# Side-chain swaps in a nanobody against a BrnT family toxin

The target was a bacterial BrnT family toxin.

Target sequence: MDFEWDEAKNEANRLKHGIDFADAVAIFQGPVVTWHDMRMSYGELREISIGAMANAVIVTLVHTDRSGRRRIISARRASRRERIVYETAL

Starting nanobody, numbered sequentially along the chain: QVQLQESGGGLVQPGGSLRLSCAASGLFFEYNMNGWFRQAPGKEREFVAMISPLGGSTDYADSVKGRFTISRDNGKNTVYLQMDSLKPEDTAVYYCAASEIVRVTGRGPSRGISWGQGTQVTVSS

This is the structural model for those sequences.
Amino acid sequence: MDFEWDEAKNEANRLKHGIDFADAVAIFQGPVVTWHDMRMSYGELREISIGAMANAVIVTLVHTDRSGRRRIISARRASRRERIVYETAL
Amino acid sequence: QVQLQESGGGLVQPGGSLRLSCAASGLFFEYNMNGWFRQAPGKEREFVAMISPLGGSTDYADSVKGRFTISRDNGKNTVYLQMDSLKPEDTAVYYCAASEIVRVTGRGPSRGISWGQGTQVTVSS
Repeated sequence: MDFEWDEAKNEANRLKHGIDFADAVAIFQGPVVTWHDMRMSYGELREISIGAMANAVIVTLVHTDRSGRRRIISARRASRRERIVYETAL
Repeated sequence: QVQLQESGGGLVQPGGSLRLSCAASGLFFEYNMNGWFRQAPGKEREFVAMISPLGGSTDYADSVKGRFTISRDNGKNTVYLQMDSLKPEDTAVYYCAASEIVRVTGRGPSRGISWGQGTQVTVSS
């Protein structure tokens, strides 16, 4: 799976959430849970995934498909309820 | 796919209230993301409200914040939209929506968004 992102958004995400997109995409190497994000326009459908990074931190990742590549939009630590969903849905 | 059936629409005066219900079928109801959309005549369907899996967080379109409340009852497999302080511009067909959880290693196929058939809300003197 090929990933892409806007580096300015990655830097902002690092500053805001302490997570680098390059580390966050590791969640796709293991089990993930995913939904479609209902708030988005029809032009670019976003998905929300929860999974574990290599360091075991559970993250919530917003991403979309861009012509066969996976574009990363934001990444943050999963909330308590999101972590419960991840752990109990697997 | 989850099946959705809305109810509770009707005619109401400005300033009034309505409560919409959405009965959902299928498995894993509490792990789904649920929402409400609306479509006024001649307009595109627009987002109204969303509730996250297990009911942990909600989000609203700016035009309804403070007036509408989404909630759900996992025991009844039902999603609600409480609509208060209704205005004529809230007149629309309201649709219940769901995104089913997908569990796979890596990125698996998505199931898309499931839609109900809609319920009419009319706000008029």

Every structure and binding outcome described here came from computational prediction, and none was measured.

## L54F/R107L

The L54F/R107L mutant was predicted to leave the stability of the complex essentially unchanged, so the starting design remained the parent. In CDR2, Phe54 lay against target Val85 as the leucine had, but lost the backbone hydrogen bond to target Arg81. In CDR3, Leu107 removed a positive charge from the vicinity of target Arg70 and packed against the target's Met1, Phe28 and Arg70. The swaps may have offset each other, or each may have mattered little.

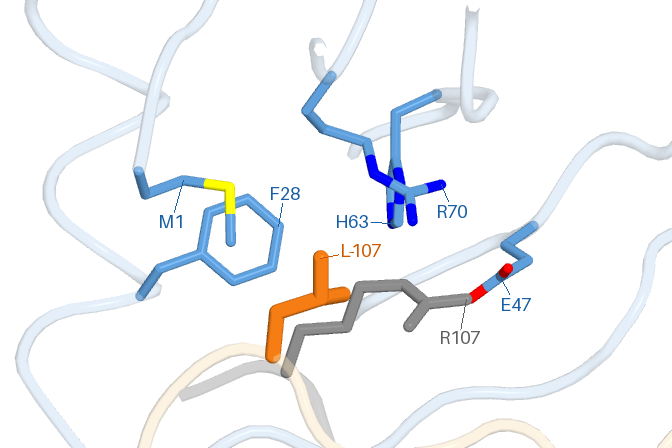
R107L is shown with target Met1, Phe28, Glu47, His63 and Arg70, with the old side chain in gray, the new one in orange and target residues in blue. The close-ups each come from a single predicted structure, whose polar contacts are dashed; some don't hold up in repeat predictions, and the text doesn't count them.

## G35D/S99P

Together, G35D/S99P were predicted to destabilize the complex greatly, and neither was kept. In the parent, Ser99 of CDR3 rested against target Trp35 and His36 and hydrogen-bonded to the His36 backbone, while Gly35 of CDR1 only grazed target Met38. The mutant could not be placed reliably on the target. Losing the serine hydroxyl and burying a carboxylate beside methionine were both plausible causes.

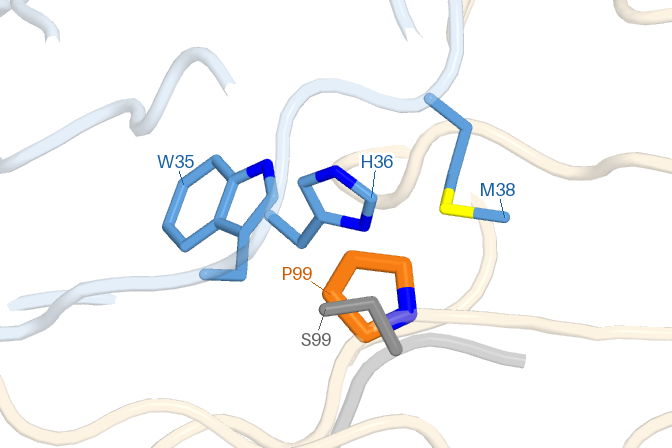
S99P is shown with target Trp35, His36 and Met38.

## M33K/G56D

The M33K/G56D mutant was expected to be a far weaker binder and was discarded. The parent's Met33 lay on a hydrophobic patch formed by target Trp35 and Ile48, and its Gly56 had only marginal contact with target Arg81. No dependable binding geometry emerged for the mutant. A charged lysine probably suited that patch poorly, although the aspartate could also have contributed.

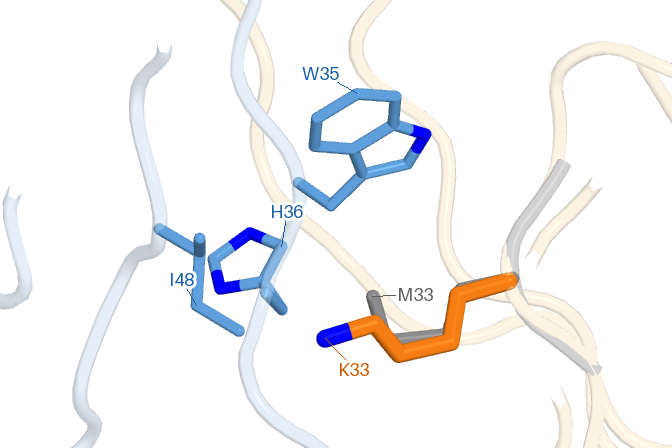
M33K, with the mutant overlaid on the parent's pose, is shown with target Trp35, His36 and Ile48.

## I101F/V104L

With I101F/V104L, the nanobody was expected to be a weaker binder, and the parent stayed. Its Phe101 retained the isoleucine's contacts with target Val33 and Trp35 and also reached Ala89, while its Leu104 preserved the main-chain pairing with target Val32. Elsewhere, binder Tyr31 exchanged its hydrogen bond to target Thr88 for simple packing, and binder Arg103 left target Val33. The added bulk may have displaced these neighbours.

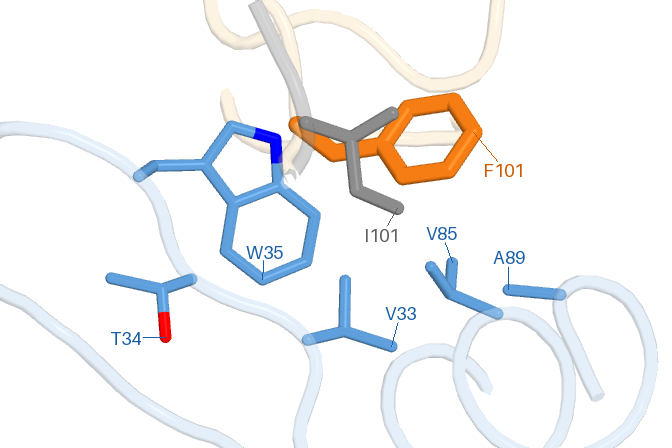
I101F is shown with target Val33, Thr34, Trp35, Val85 and Ala89.

## G35F/G112P

The G35F/G112P swaps were predicted to stabilize the complex, and this mutant became the parent. Where glycine had scarcely reached target Met38, binder Phe35 packed against it, and framework Trp115 joined in. Binder Pro112 made no lasting contact, giving up the glycine's backbone hydrogen bond to target His36. Aromatic rings are good partners for methionine, so filling the space around Met38 was a likely explanation, but proline might also have helped by stiffening CDR3.

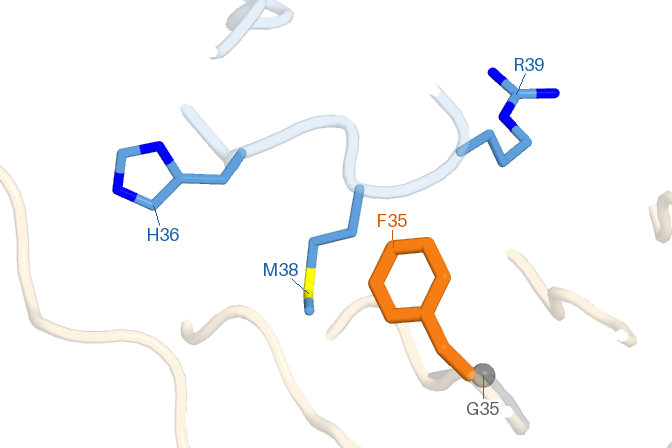
G35F is shown with target His36, Met38 and Arg39.

## P53L

P53L was predicted neither to stabilize nor to destabilize the complex appreciably, and it was not carried forward. Binder Pro53 had touched target Trp35, whereas leucine met target Arg81 and Val85. The adjacent binder Leu54 moved from the target's Ile84 and Val85 to its Trp35, Ile48 and Glu82. CDR2 seemed to have traded one packing arrangement for another of similar worth.

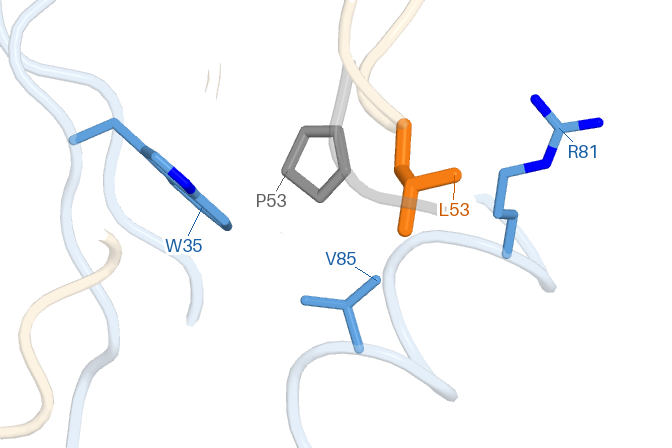
P53L is shown with target Trp35, Arg81 and Val85.

## I101A

The I101A mutant was expected to be a stronger binder and took over as parent. Alanine gave up the isoleucine's contact with target Val33 but stayed against target Trp35. New packing appeared between binder Tyr31 and target Leu90, binder Leu54 and target Arg81, and binder Ser99 and target Trp35. A small side chain probably let the surrounding loops settle closer, a reading consistent with the earlier setback for the mutant carrying Phe101.

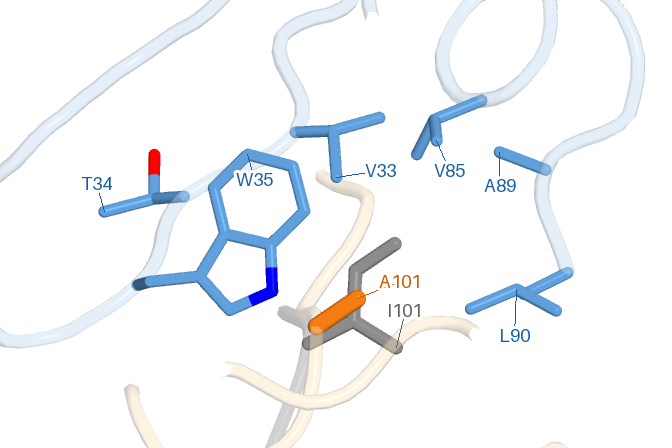
I101A is shown with target Val33, Thr34, Trp35, Val85, Ala89 and Leu90.

## Y31M/F35K

Y31M/F35K was predicted to destabilize the complex severely and was dropped. The parent's Tyr31 had lain against target Val85, Thr88 and Leu90, with its backbone hydrogen-bonded to target Trp35, and the parent's Phe35 had covered target Asp37 and Met38. The mutant had no trustworthy bound position. Flexible methionine may have been a poor substitute for a broad ring, and lysine may have been costly to bury beside Met38.

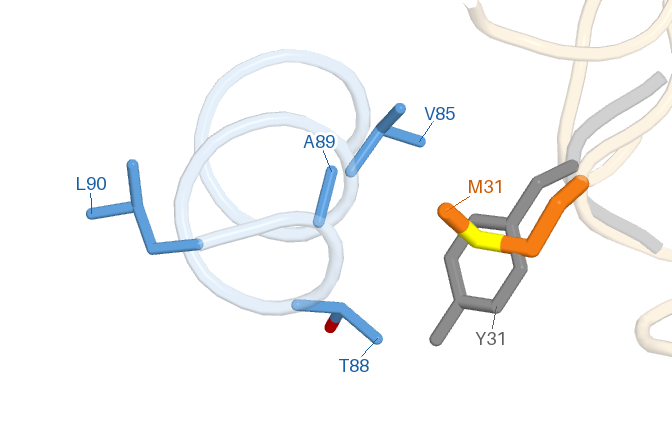
Y31M is shown with target Val85, Thr88, Ala89 and Leu90.

## S99N/V102L

The S99N/V102L mutant was expected to be a much weaker binder, leaving the parent in place. Its Asn99 still hydrogen-bonded to the backbone of target His36 but no longer packed against target Trp35. Its Leu102 kept the main-chain bond to target Thr34 and added packing there. Farther away, binder Phe28 and Tyr31 both lost target Leu90. Larger side chains may have disturbed a close fit, though the penalty could not be assigned to either swap.

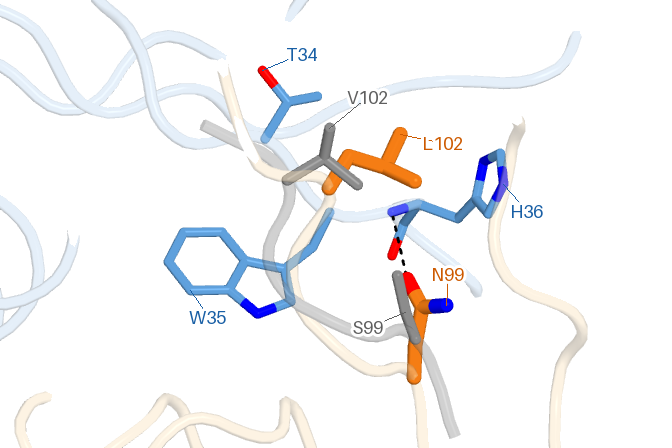
S99N/V102L is shown with target Thr34, Trp35 and His36.

## G55L

On its own, G55L was predicted to destabilize the complex, so glycine was retained. Binder Gly55 had only brushed target Arg81, and Leu55 formed a backbone hydrogen bond to it. The contacts therefore did not explain the result. One possibility was that the CDR2 turn favored backbone angles more accessible to glycine.

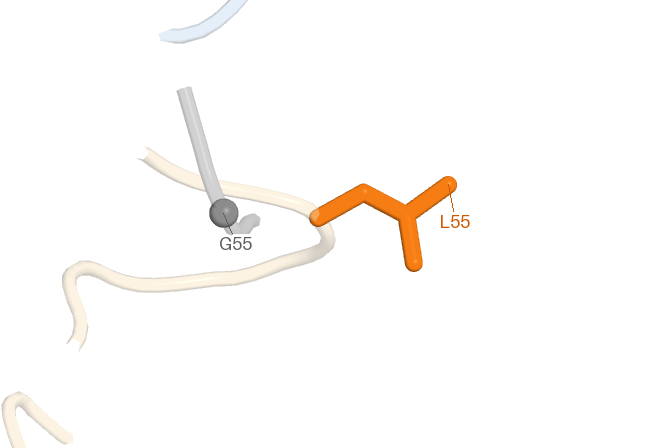
G55L is shown with no target residue near enough to be drawn.

## F28Y/R107T

The F28Y/R107T mutant was expected to bind about as strongly as the parent and was not adopted. Binder Tyr28 met target Leu90 just as phenylalanine had. Binder Thr107 touched the target's own Phe28, but lost the arginine's packing on target Met1 and Arg70 and its salt bridge to target Glu47. The main-chain bond from binder Gly106 to target Gly30 also disappeared. Relief of the repulsion from Arg70 may have balanced these losses.

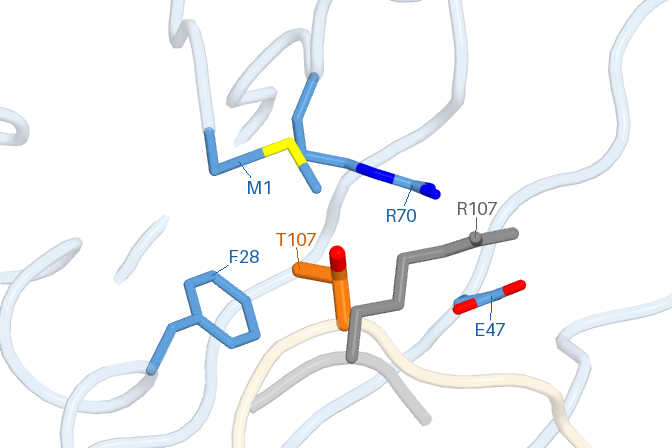
R107T is shown with target Met1, Phe28, Glu47 and Arg70.

## R107H

For R107H, the predicted stability of the complex was about the same, and the parent was kept. Histidine packed against target Met1, Phe28 and Arg70 and hydrogen-bonded to target Glu47 and Arg70. These bonds replaced both the arginine's salt bridge and its unfavorable approach to a like charge. With opposite charges close together, this part of the target appeared to have little preference between the two residues.

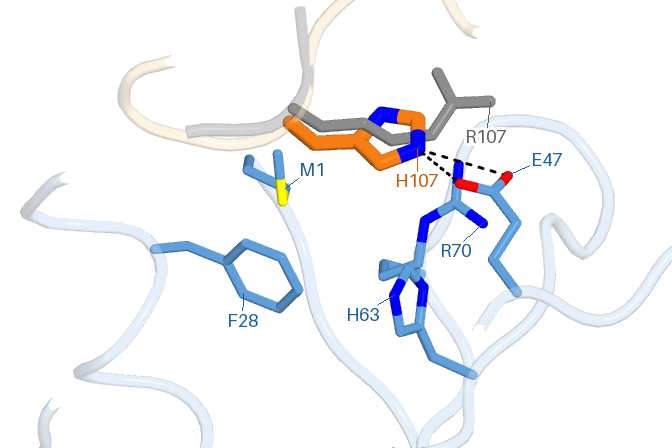
R107H is shown with target Met1, Phe28, Glu47, His63 and Arg70.

## S57D

The S57D mutant was expected to be a comparable binder and did not replace the parent. Neither serine nor aspartate at this CDR2 position made persistent contact with the target. The new charge probably stayed in solvent, where it had little to gain or lose.

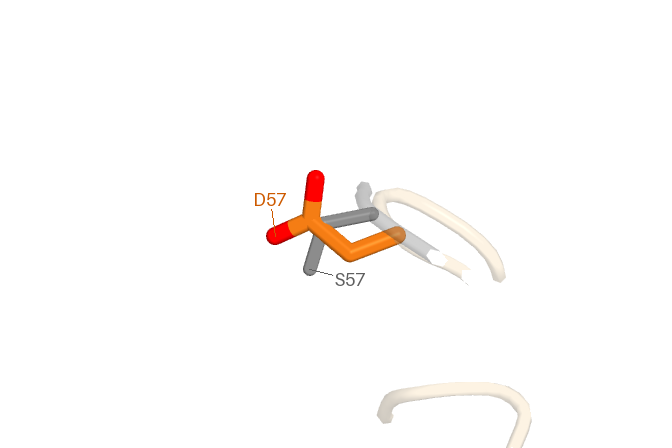
S57D is shown with no target residue within drawing range.

## Y31W/F35L

Combining Y31W/F35L was predicted to destabilize the complex markedly, and both swaps were set aside. Binder Trp31 held the backbone hydrogen bond to target Trp35 and the contact with Thr88, but lost target Val85 and Leu90. Binder Leu35 left target Asp37 and Met38 and merely skimmed Arg39. Binder Phe28 and Met33 also parted from target Leu90 and Ile48, respectively. Since both replacements were hydrophobic, shape seemed to matter at one or both sites.

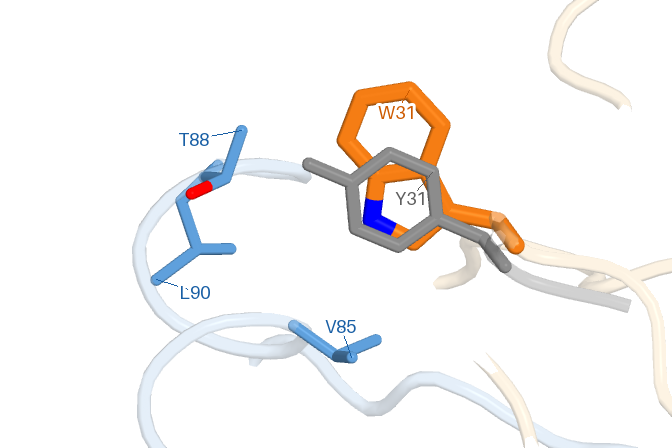
Y31W is shown with target Val85, Thr88 and Leu90.

## R103Y

R103Y was expected to give a weaker binder and was not retained. The parent's Arg103 lay against target Val33 and hydrogen-bonded to the backbone of target Tyr86, near the end of a helix. Tyrosine packed against target Val33 and Ala89 without making that bond, and binder Phe28 and Tyr31 lost target Leu90. Exposed carbonyls at a helix end suit a guanidinium group, so arginine may have helped hold the target's tail in position.

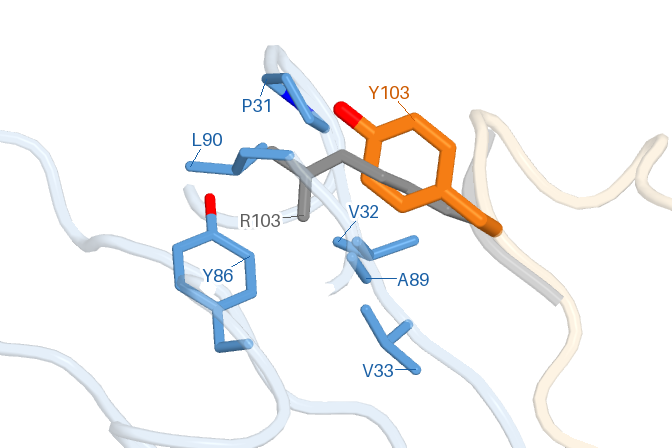
R103Y is shown with target Pro31, Val32, Val33, Tyr86, Ala89 and Leu90.

## R103S

At the same position, R103S was predicted to destabilize the complex greatly, and arginine again stayed. Serine made only glancing contact with target Val32, Val33, Ala89 and Leu90. Binder Phe28 and Tyr31 lost target Leu90, and binder Ser110 lost its hydrogen bond to target His36, although the backbone of binder Gly55 gained one to target Arg81. Serine probably fared worse than tyrosine because it supplied neither the arginine's reach nor its packing.

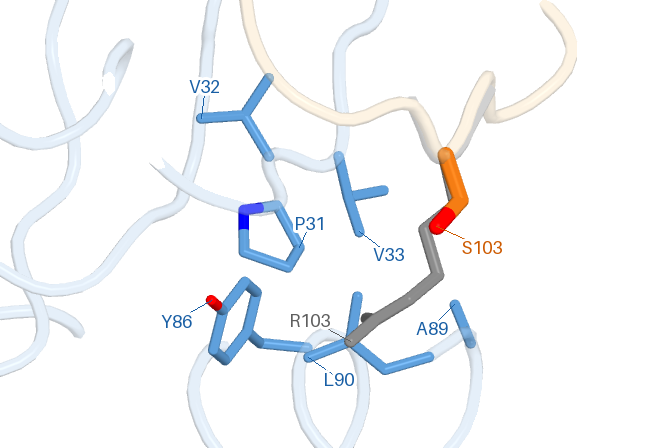
R103S is shown with target Pro31, Val32, Val33, Tyr86, Ala89 and Leu90.

## V104S/T105V

The V104S/T105V mutant was expected to be a stronger binder and became the parent. Its Ser104 kept the main-chain pairing with target Val32, and its Val105 rested on target Gly30 as threonine had. Binder Arg103 left target Val33 and gained a hydrogen bond to the backbone of target Thr88. Binder Gly55 gained a backbone bond to target Arg81, while binder Ser110 lost its bond to target His36. The unchanged local contacts did not explain the gain, which may have come from a small shift of CDR3.

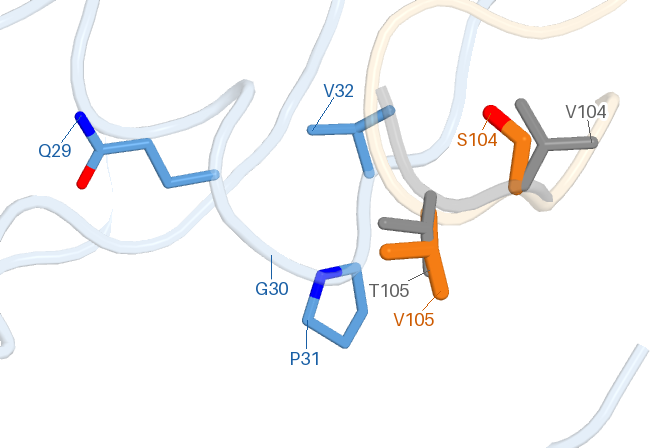
V104S/T105V is shown with target Gln29, Gly30, Pro31 and Val32.

## G35F/I101A/V104S/T105V/G112P

The best design overall carried G35F/I101A/V104S/T105V/G112P. It was expected to be a far stronger binder than the starting nanobody, and its interface was modelled with confidence.

Final sequence: QVQLQESGGGLVQPGGSLRLSCAASGLFFEYNMNFWFRQAPGKEREFVAMISPLGGSTDYADSVKGRFTISRDNGKNTVYLQMDSLKPEDTAVYYCAASEAVRSVGRGPSRPISWGQGTQVTVSS

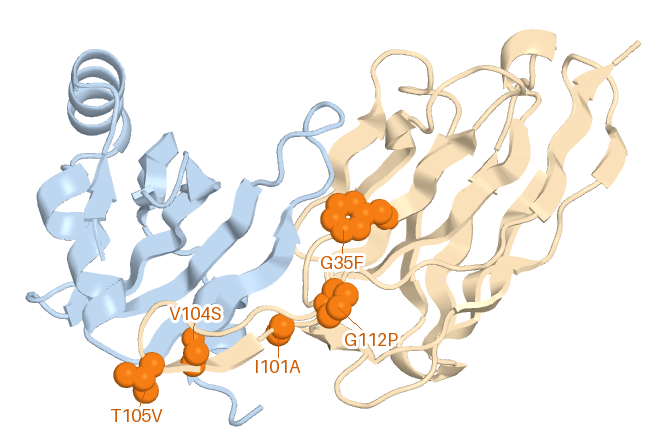
The whole final complex is shown with the target in pale blue, the binder in pale orange and the side chains that differ from the start as orange spheres.

## What the predictions favored

The predictions favored a CDR3 running along the target's strand, with the main chain of binder residues 102, 104 and 106 paired to target Thr34, Val32 and Gly30. Small side chains suited this close approach. Alanine at binder position 101 was supported by a single swap, whereas the case for serine at 99 and 104 rested on paired swaps. Position 103 called for a long hydrogen-bond donor, and its arginine ultimately reached the backbone of target Val85, Tyr86 and Thr88.

Around that strand, the favored design offered well-fitted hydrophobic groups. Binder Phe35, Phe37, Ile113 and Trp115 surrounded target Met38, binder Met33 covered target Trp35 and Ile48, and binder Tyr31 and Leu54 lay along the target's final helix and tail. Binder Asp59 added a salt bridge to target Arg39.

Binder positions 28, 53, 54, 57 and 107 tolerated the swaps tried. The predictions argued directly against leucine at 55 and against tyrosine or serine at 103. Paired swaps also cautioned against charge at 33 or 35, replacing Tyr31, Phe35 or Ser99, and adding bulk along the CDR3 strand, even where the larger side chain made a new contact.